Engineer: A tryptophan on one of the target's helices meets two helices of our minibinder. The target is a helix-turn-helix transcriptional regulator from Pseudomonadota.

Target: MENYSCFALDRTFAALSEPTRRTILNQLVRGQEVTVTELARHLPIKLPTVLKHLNVLTQAGLVEREKRGRTVRVRLTPDPLKEAADWLTRYEGFWTQSLDRLTEIAEAREDAKRSSERKSPPKARGRS

Starting binder: SSDDAVEVISLIDLQELMEKALEELEADEDIDERAFYRRVRRHMREIARSKPGARYRRLARRFLRRLREVLRRLARARQ

This is the structural model for those sequences.
């Protein structure tokens, strides 16, 4: 069976995978509605790039845009984020994997040192 | 709600920070352990400015605690 709830989650997490898009969303969380120009003023990127990110967010259902005269206003549409939050609360395993990887790094370094010491004879001492 | 948005965004930011920290640690055998720990902690505090919930705080603390333990082991193994 195809997991169609995964379609919405896939689009949501794909949209969120880019740090600039998360920054955009954080600005919208604090304000209910901002213009595209106001949003771009606080980002270290050019307006055309902001518009590309807004297109991705719109396609994921995370923002809505409304043209009012010569301005475009943007607001957060948080429904997909509610579903993402629910998913994250159910799935603890990937956080545990990051903790385990930290330990694995230390273990790998300790193992490599032990192997190097076994293969390298001690330096000759120049005295009795 | 906006609280859910903060929670999800903060958790994804945390995941990205943790992955980058792991990649840096794997790549740099001569890392300055104290400076590295402080930098990771600083970034977690920056994410926390959005005031995420208890889940973010619990996961961030667990990662920092394990990171400190691992950095001490790495410093000892270098000797």
């Amino acid at each position: 069976m195809e997991n169609y709830s995964c379609f919405a989650l896939d689009r949501t997490f794909a949209a969120l995978s880019e740090p600039t898009r998360r920054t955009i969303l954080n600005q919208l969380v604090r304000g209910q509605e901002v213009t595209v120009t106001e949003l771009a003023r606080h980002l270290p990127i050019k307006l055309p790039t902001v518009l590309k990110h807004l297109n991705v967010l719109t396609q994921a259902g995370l923002v809505e845009r409304e043209k009012r005269g010569r301005t475009v206003r943007v607001r957060l549409t948080p429904d997909p984020l509610k579903e993402a939050a629910d998913w994250l609360t159910r799935y603890e395993g990937f956080w545990t994997q990051s903790l385990d990887r930290l330990t694995e790094i230390a273990e790998a370094r300790e193992d490599a040192k032990r192997s190097s010491e076994r293969k390298s004879p001690p330096k000759a001492r120049g005295r009795s | 709600s906006s609280d859910d948005a903060v929670e999800v965004i903060s958790l994804i930011d945390l995941q990205e920070l943790m992955e980058k920290a792991l990649e840096e640690l794997e790549a740099d055998e001569d890392i300055d352990e104290r400076a590295f720990y402080r930098r990771v902690r600083r970034h977690m505090r920056e994410i926390a400015r959005s005031k995420p919930g208890a889940r973010y705080r619990r996961l961030a603390r667990r990662f920092l605690r394990r990171l400190r333990e691992v950095l001490r082991r790495l410093a000892r193994a270098r000797q």

Analyst: That is Trp95, between the binder's first and third helices. All structures and outcomes here are computed predictions, with no assay behind them.

Engineer: Does the first trial, p.Glu29Pro+p.Arg55Glu, enhance affinity over the starting design?

Analyst: No, predicted affinity is comparable. In the binder's loop, Pro29 only grazes target Arg109. On the third helix, Glu55 still touches target Thr89 but loses arginine's salt bridge to Glu92 and hydrogen bond to the Leu88 backbone. Those links seem dispensable, and the start remains the current lead.

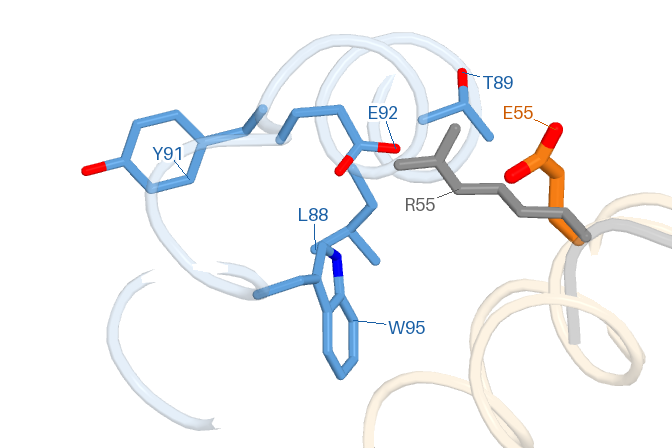
The p.Arg55Glu site near Leu88, Thr89 and Glu92, with the old side chain gray, the new one orange and target residues blue. Only one of the repeated predictions is pictured each time, with dashes for its possible hydrogen bonds; the description keeps to bonds found in a majority of the models.

Engineer: Is p.Val8Tyr a favourable edit?

Analyst: No, it is predicted to be unfavourable. On the first helix, Val8 nestles against target Leu81, Ala84, Ala85 and Leu88. Tyrosine reaches Lys82 but leaves Ala84 and Leu88, while binder Ile12 loses target Phe13. The ring is probably too bulky for this spot.

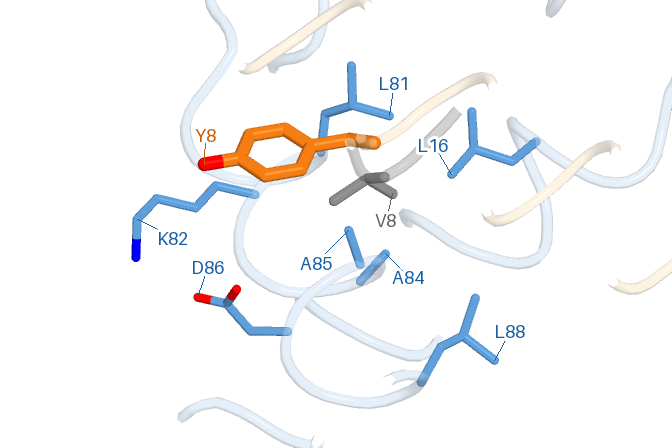
The p.Val8Tyr site with target Leu81, Lys82, Ala84, Ala85 and Leu88.

Engineer: How does p.Arg73Ala affect the favourability of binding?

Analyst: It goes down in the prediction. On the third helix, Arg73 lies against target Ala106 and forms a salt bridge with Glu110. Alanine, short and uncharged, holds neither, so length or charge may matter here.

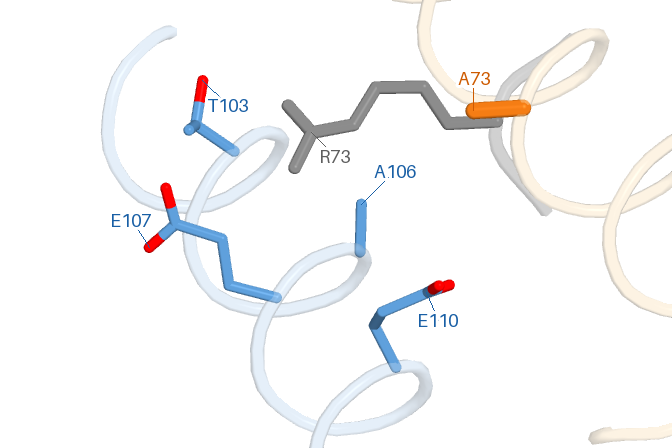
The p.Arg73Ala site with target Ala106 and Glu110.

Engineer: Is p.Gln15His+p.Glu29Ala a weaker or stronger partner?

Analyst: Neither, as modelled. On the first helix, His15 meets target Phe94 and Trp95 just as glutamine does, an exchange of one polar side chain for another. Ala29 loses most of its contact with target Arg109, without evident cost.

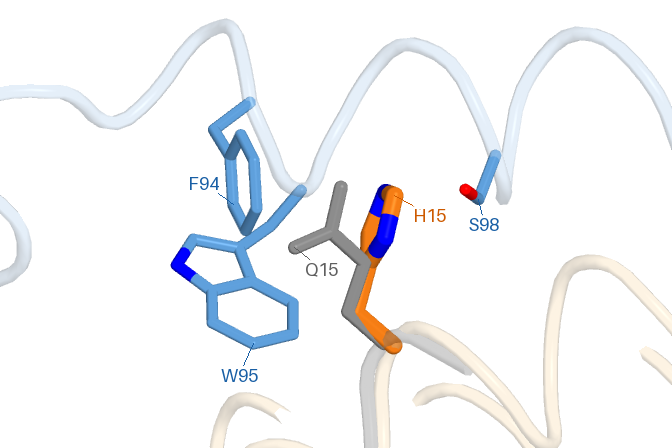
The p.Gln15His site with target Phe94 and Trp95.

Engineer: Should I expect p.Leu22Lys to boost binding?

Analyst: No, expect no change. Leu22, on the first helix, touches target Ser98, Arg101 and Leu102. Lysine's hydrocarbon stem keeps Leu102 and reaches Ile105, and it hydrogen-bonds to Ser98. Binder Glu26 loses its salt bridge to target Arg101, so gains and losses may cancel.

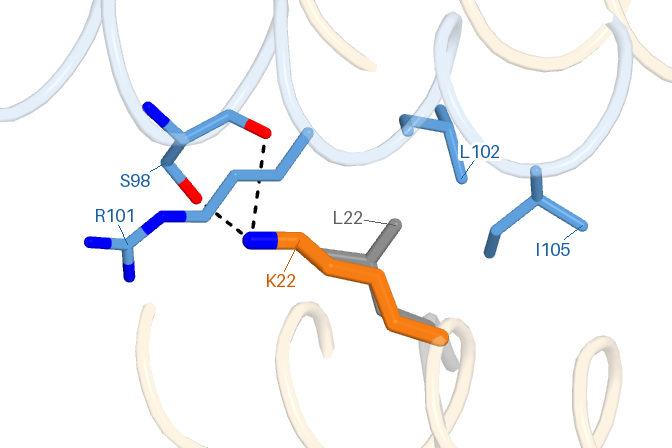
The p.Leu22Lys site with target Ser98, Arg101, Leu102 and Ile105.

Engineer: Does p.Arg66Trp enhance affinity over the current lead?

Analyst: No, predicted affinity is greatly diminished. From the third helix, Arg66 lies along target Leu99 and Leu102 and hydrogen-bonds to Thr103 and the Leu99 backbone. With tryptophan, the binder cannot be placed reliably, so its contacts are unknown. A rigid ring presumably cannot replace a flexible stem with a polar tip.

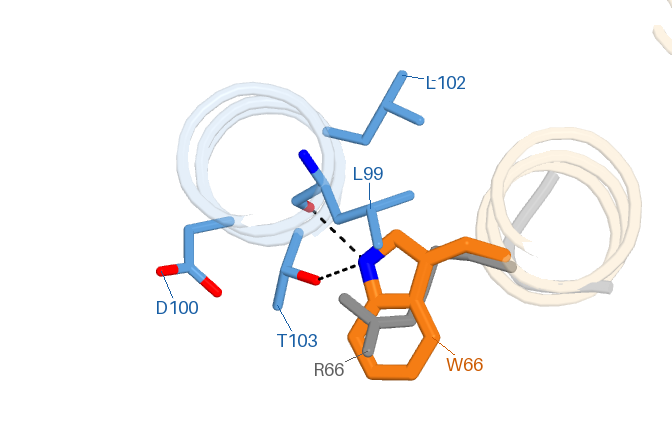
The p.Arg66Trp site with target Leu99, Leu102 and Thr103.

Engineer: Is p.Ala5Leu+p.Ile9Thr favourable?

Analyst: It is predicted to be neutral. On the first helix, Ala5 hardly reaches the target, whereas leucine meets its Leu25, Asn26, Val29 and Leu81. The smaller Thr9 keeps target Arg22 but gives up Leu25 and Asn26. One edit may fill the space the other vacates.

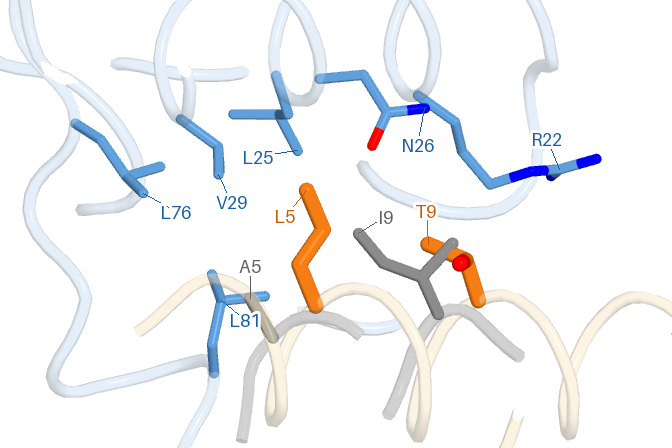
The p.Ala5Leu+p.Ile9Thr sites with target Arg22, Leu25, Asn26, Val29 and Leu81.

Engineer: What does p.Ile12Gly do to the favourability of binding?

Analyst: Computed favourability goes down. Ile12, on the first helix, rests against target Phe13, Leu16 and Arg22. Glycine loses them all, and the binder shifts. Stripping this hydrophobic contact probably hurts, and glycine may also loosen the helix.

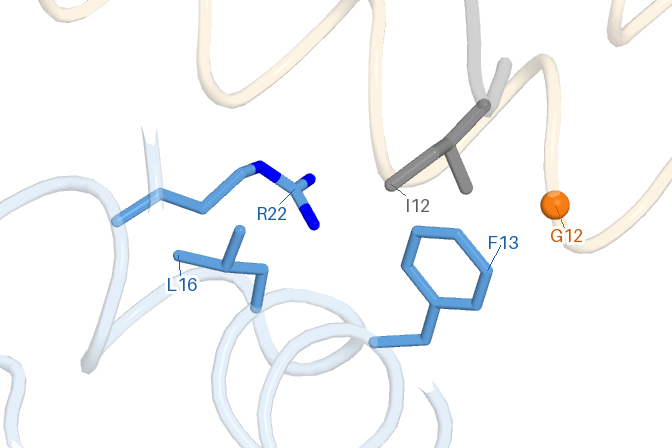
The p.Ile12Gly site with target Phe13, Leu16 and Arg22.

Engineer: Does p.Glu19Met make a weaker or stronger partner?

Analyst: Apparently neither, by prediction. Glu19, on the first helix, forms a salt bridge with target Arg101, while methionine merely brushes Arg101 and Phe94. The bridge may be worth little, as is common where water competes for the charges.

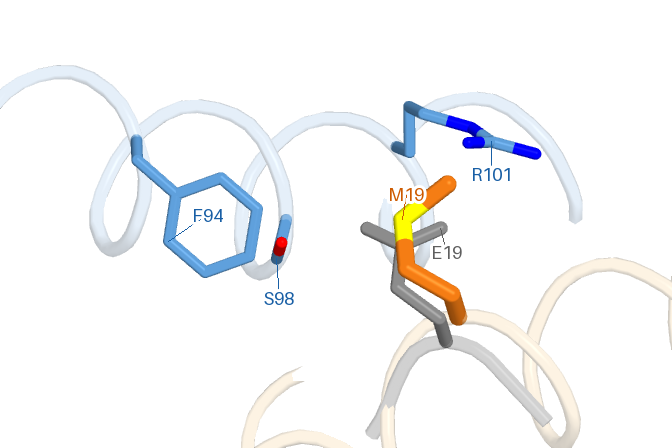
The p.Glu19Met site with target Phe94 and Arg101.

Engineer: Should I expect a boost from p.Asp13Ala?

Analyst: No, no change is expected. The first helix loses the salt bridge from Asp13 to target Arg22, and alanine makes no lasting contact. New links elsewhere, such as binder Arg66 to target Asp100, may compensate.

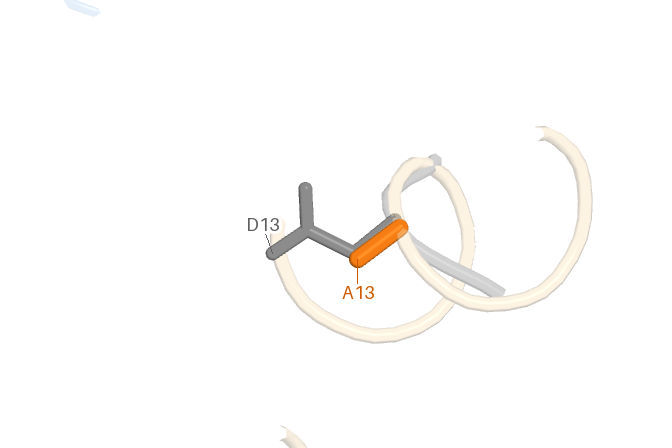
The p.Asp13Ala site, with the old binder laid onto the new pose and no target residue near enough to draw.

Engineer: Does p.Ile12Met show enhanced affinity?

Analyst: No, modelled affinity is comparable. Methionine lets go of target Arg22 but keeps Phe13 and Leu16, suggesting that hydrophobic contact matters more than isoleucine's exact shape.

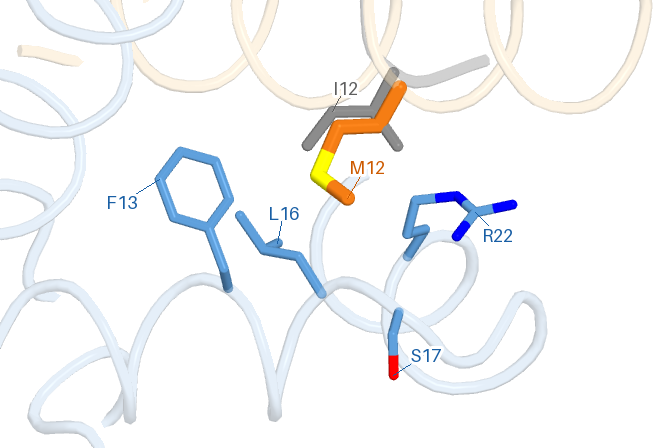
The p.Ile12Met site with target Phe13, Leu16 and Arg22.

Engineer: Is p.Arg73Lys a favourable change?

Analyst: Neither favourable nor harmful, as predicted. Lysine has no persistent contact with target Ala106 or Glu110, so contacts don't explain why it fares better than alanine. A positive charge near Glu110 may suffice without a fixed salt bridge.

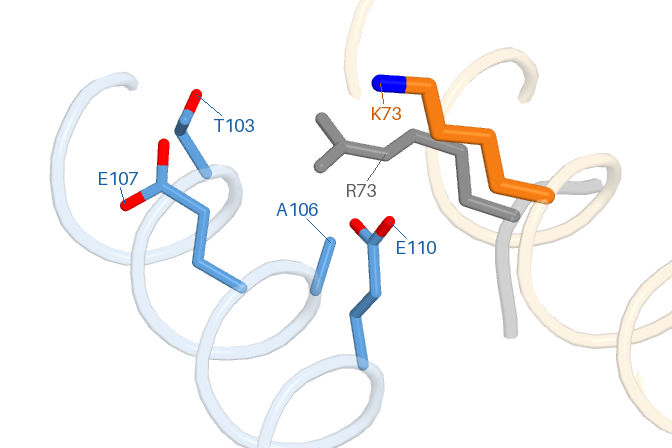
The p.Arg73Lys site with target Ala106 and Glu110.

Engineer: How does p.Glu29Asp affect the thermodynamics of binding?

Analyst: Predicted favourability is unaffected. Aspartate turns a simple contact with target Arg109 into a salt bridge, while binder Leu25 loses target Ile105. Together with the proline and alanine variants, this suggests a tolerant loop position.

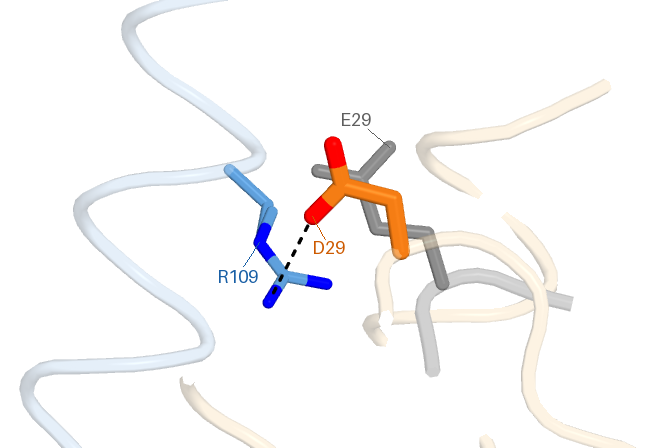
The p.Glu29Asp site with target Arg109.

Engineer: Is p.Ser2Asn a weaker or stronger partner?

Analyst: Stronger, the prediction suggests, and it becomes the current lead. At the start of the first helix, Ser2 scarcely reaches target Val29. The longer asparagine rests against it and hydrogen-bonds to its backbone, plausibly pinning down this end of the binder.

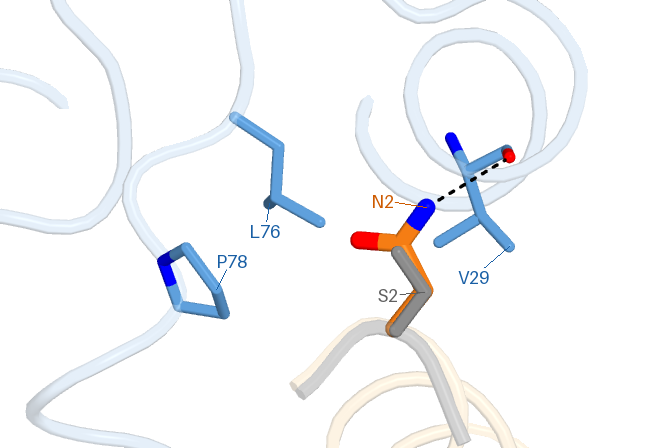
The p.Ser2Asn site with target Val29, Leu76 and Pro78.

Engineer: With Asn2 carried forward, should p.Ile12Val boost binding?

Analyst: No, expect no change. The shorter valine keeps target Leu16 and Arg22 but loses Phe13. Since methionine also serves and glycine does not, this position seems to need some hydrophobic bulk, with no single contact to Phe13 or Arg22 being essential.

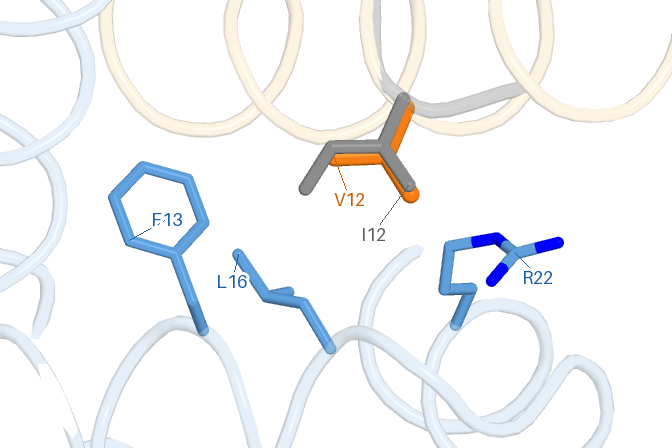
The p.Ile12Val site with target Phe13, Leu16 and Arg22.

Engineer: Does p.Leu59Arg enhance affinity over the current lead?

Analyst: No, predicted affinity is diminished. Leu59, on the third helix, lies against target Trp95. Arginine keeps that contact, reaches Glu92 and hydrogen-bonds to the Leu88 and Thr89 backbones. But on the first helix, Asp4, Val8 and Ile9 lose contact with target Lys82, Leu88 and Arg22, respectively. Fitting a long, charged side chain here may cost more than the new bonds repay.

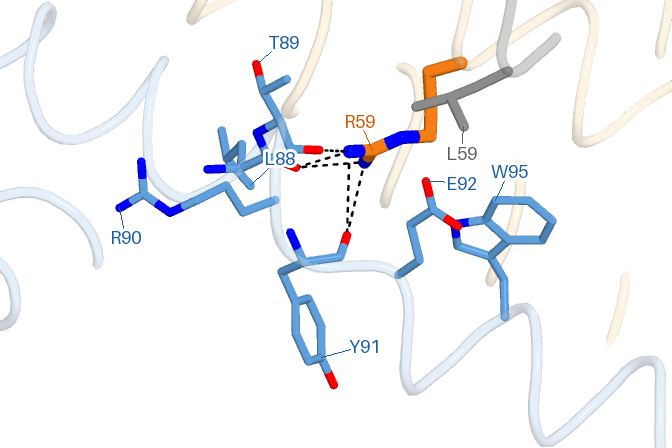
The p.Leu59Arg site with target Leu88, Thr89, Glu92 and Trp95.

Engineer: Is p.Val8Ala+p.Gln15Met favourable?

Analyst: Yes, it is predicted to be favourable and becomes the current lead. Ala8 keeps target Leu81 and Ala85 but releases Ala84 and Leu88. Met15 keeps target Phe94 and Trp95 and adds Leu88, which binder Ile12 now also reaches. A smaller side chain may let the helix settle while methionine suits the hydrophobic patch, but neither edit appears alone, so neither can take the credit.

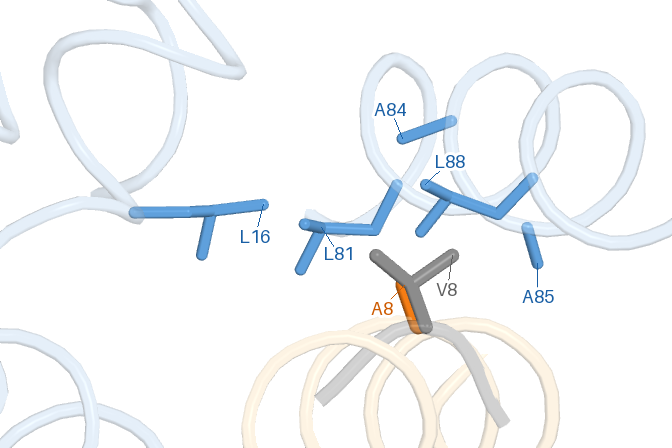
The p.Val8Ala site with target Leu81, Ala84, Ala85 and Leu88.

Engineer: Which design is best overall?

Analyst: The one carrying p.Ser2Asn+p.Val8Ala+p.Gln15Met. It is predicted to bind far better than the start, with a confidently modelled interface.

Final binder: SNDDAVEAISLIDLMELMEKALEELEADEDIDERAFYRRVRRHMREIARSKPGARYRRLARRFLRRLREVLRRLARARQ

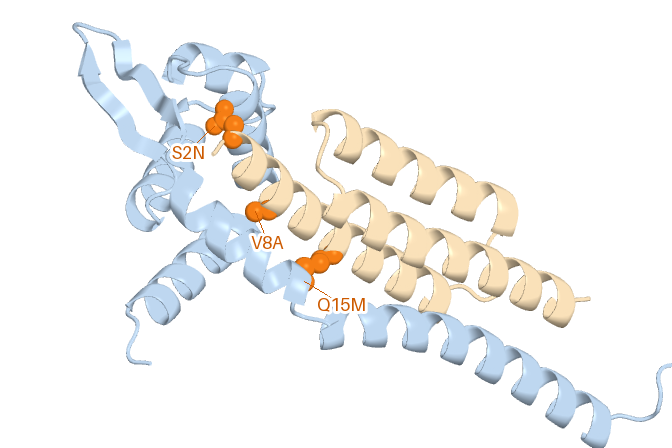
The final complex, with the target pale blue, the binder pale orange and side chains that differ from the start as orange spheres.

Engineer: What does this target want from a binder?

Analyst: The predictions favour a first helix that covers the target's hydrophobic surface. That means isoleucine, methionine or valine at binder position 12 against target Leu16, and a small residue at 8 paired with methionine at 15, which meets target Leu88, Phe94 and Trp95. Asparagine at 2 adds a hydrogen bond to the target's Val29 backbone.

On the third helix, they favour leucine at 59 against target Trp95, arginine at 66 along Leu99, Leu102 and Thr103, and arginine or lysine at 73 near Glu110. The binder's charges at 13, 19, 29 and 55 appear negotiable. The predictions argue against tyrosine at 8, glycine at 12, arginine at 59, alanine at 73 and, most of all, tryptophan at 66.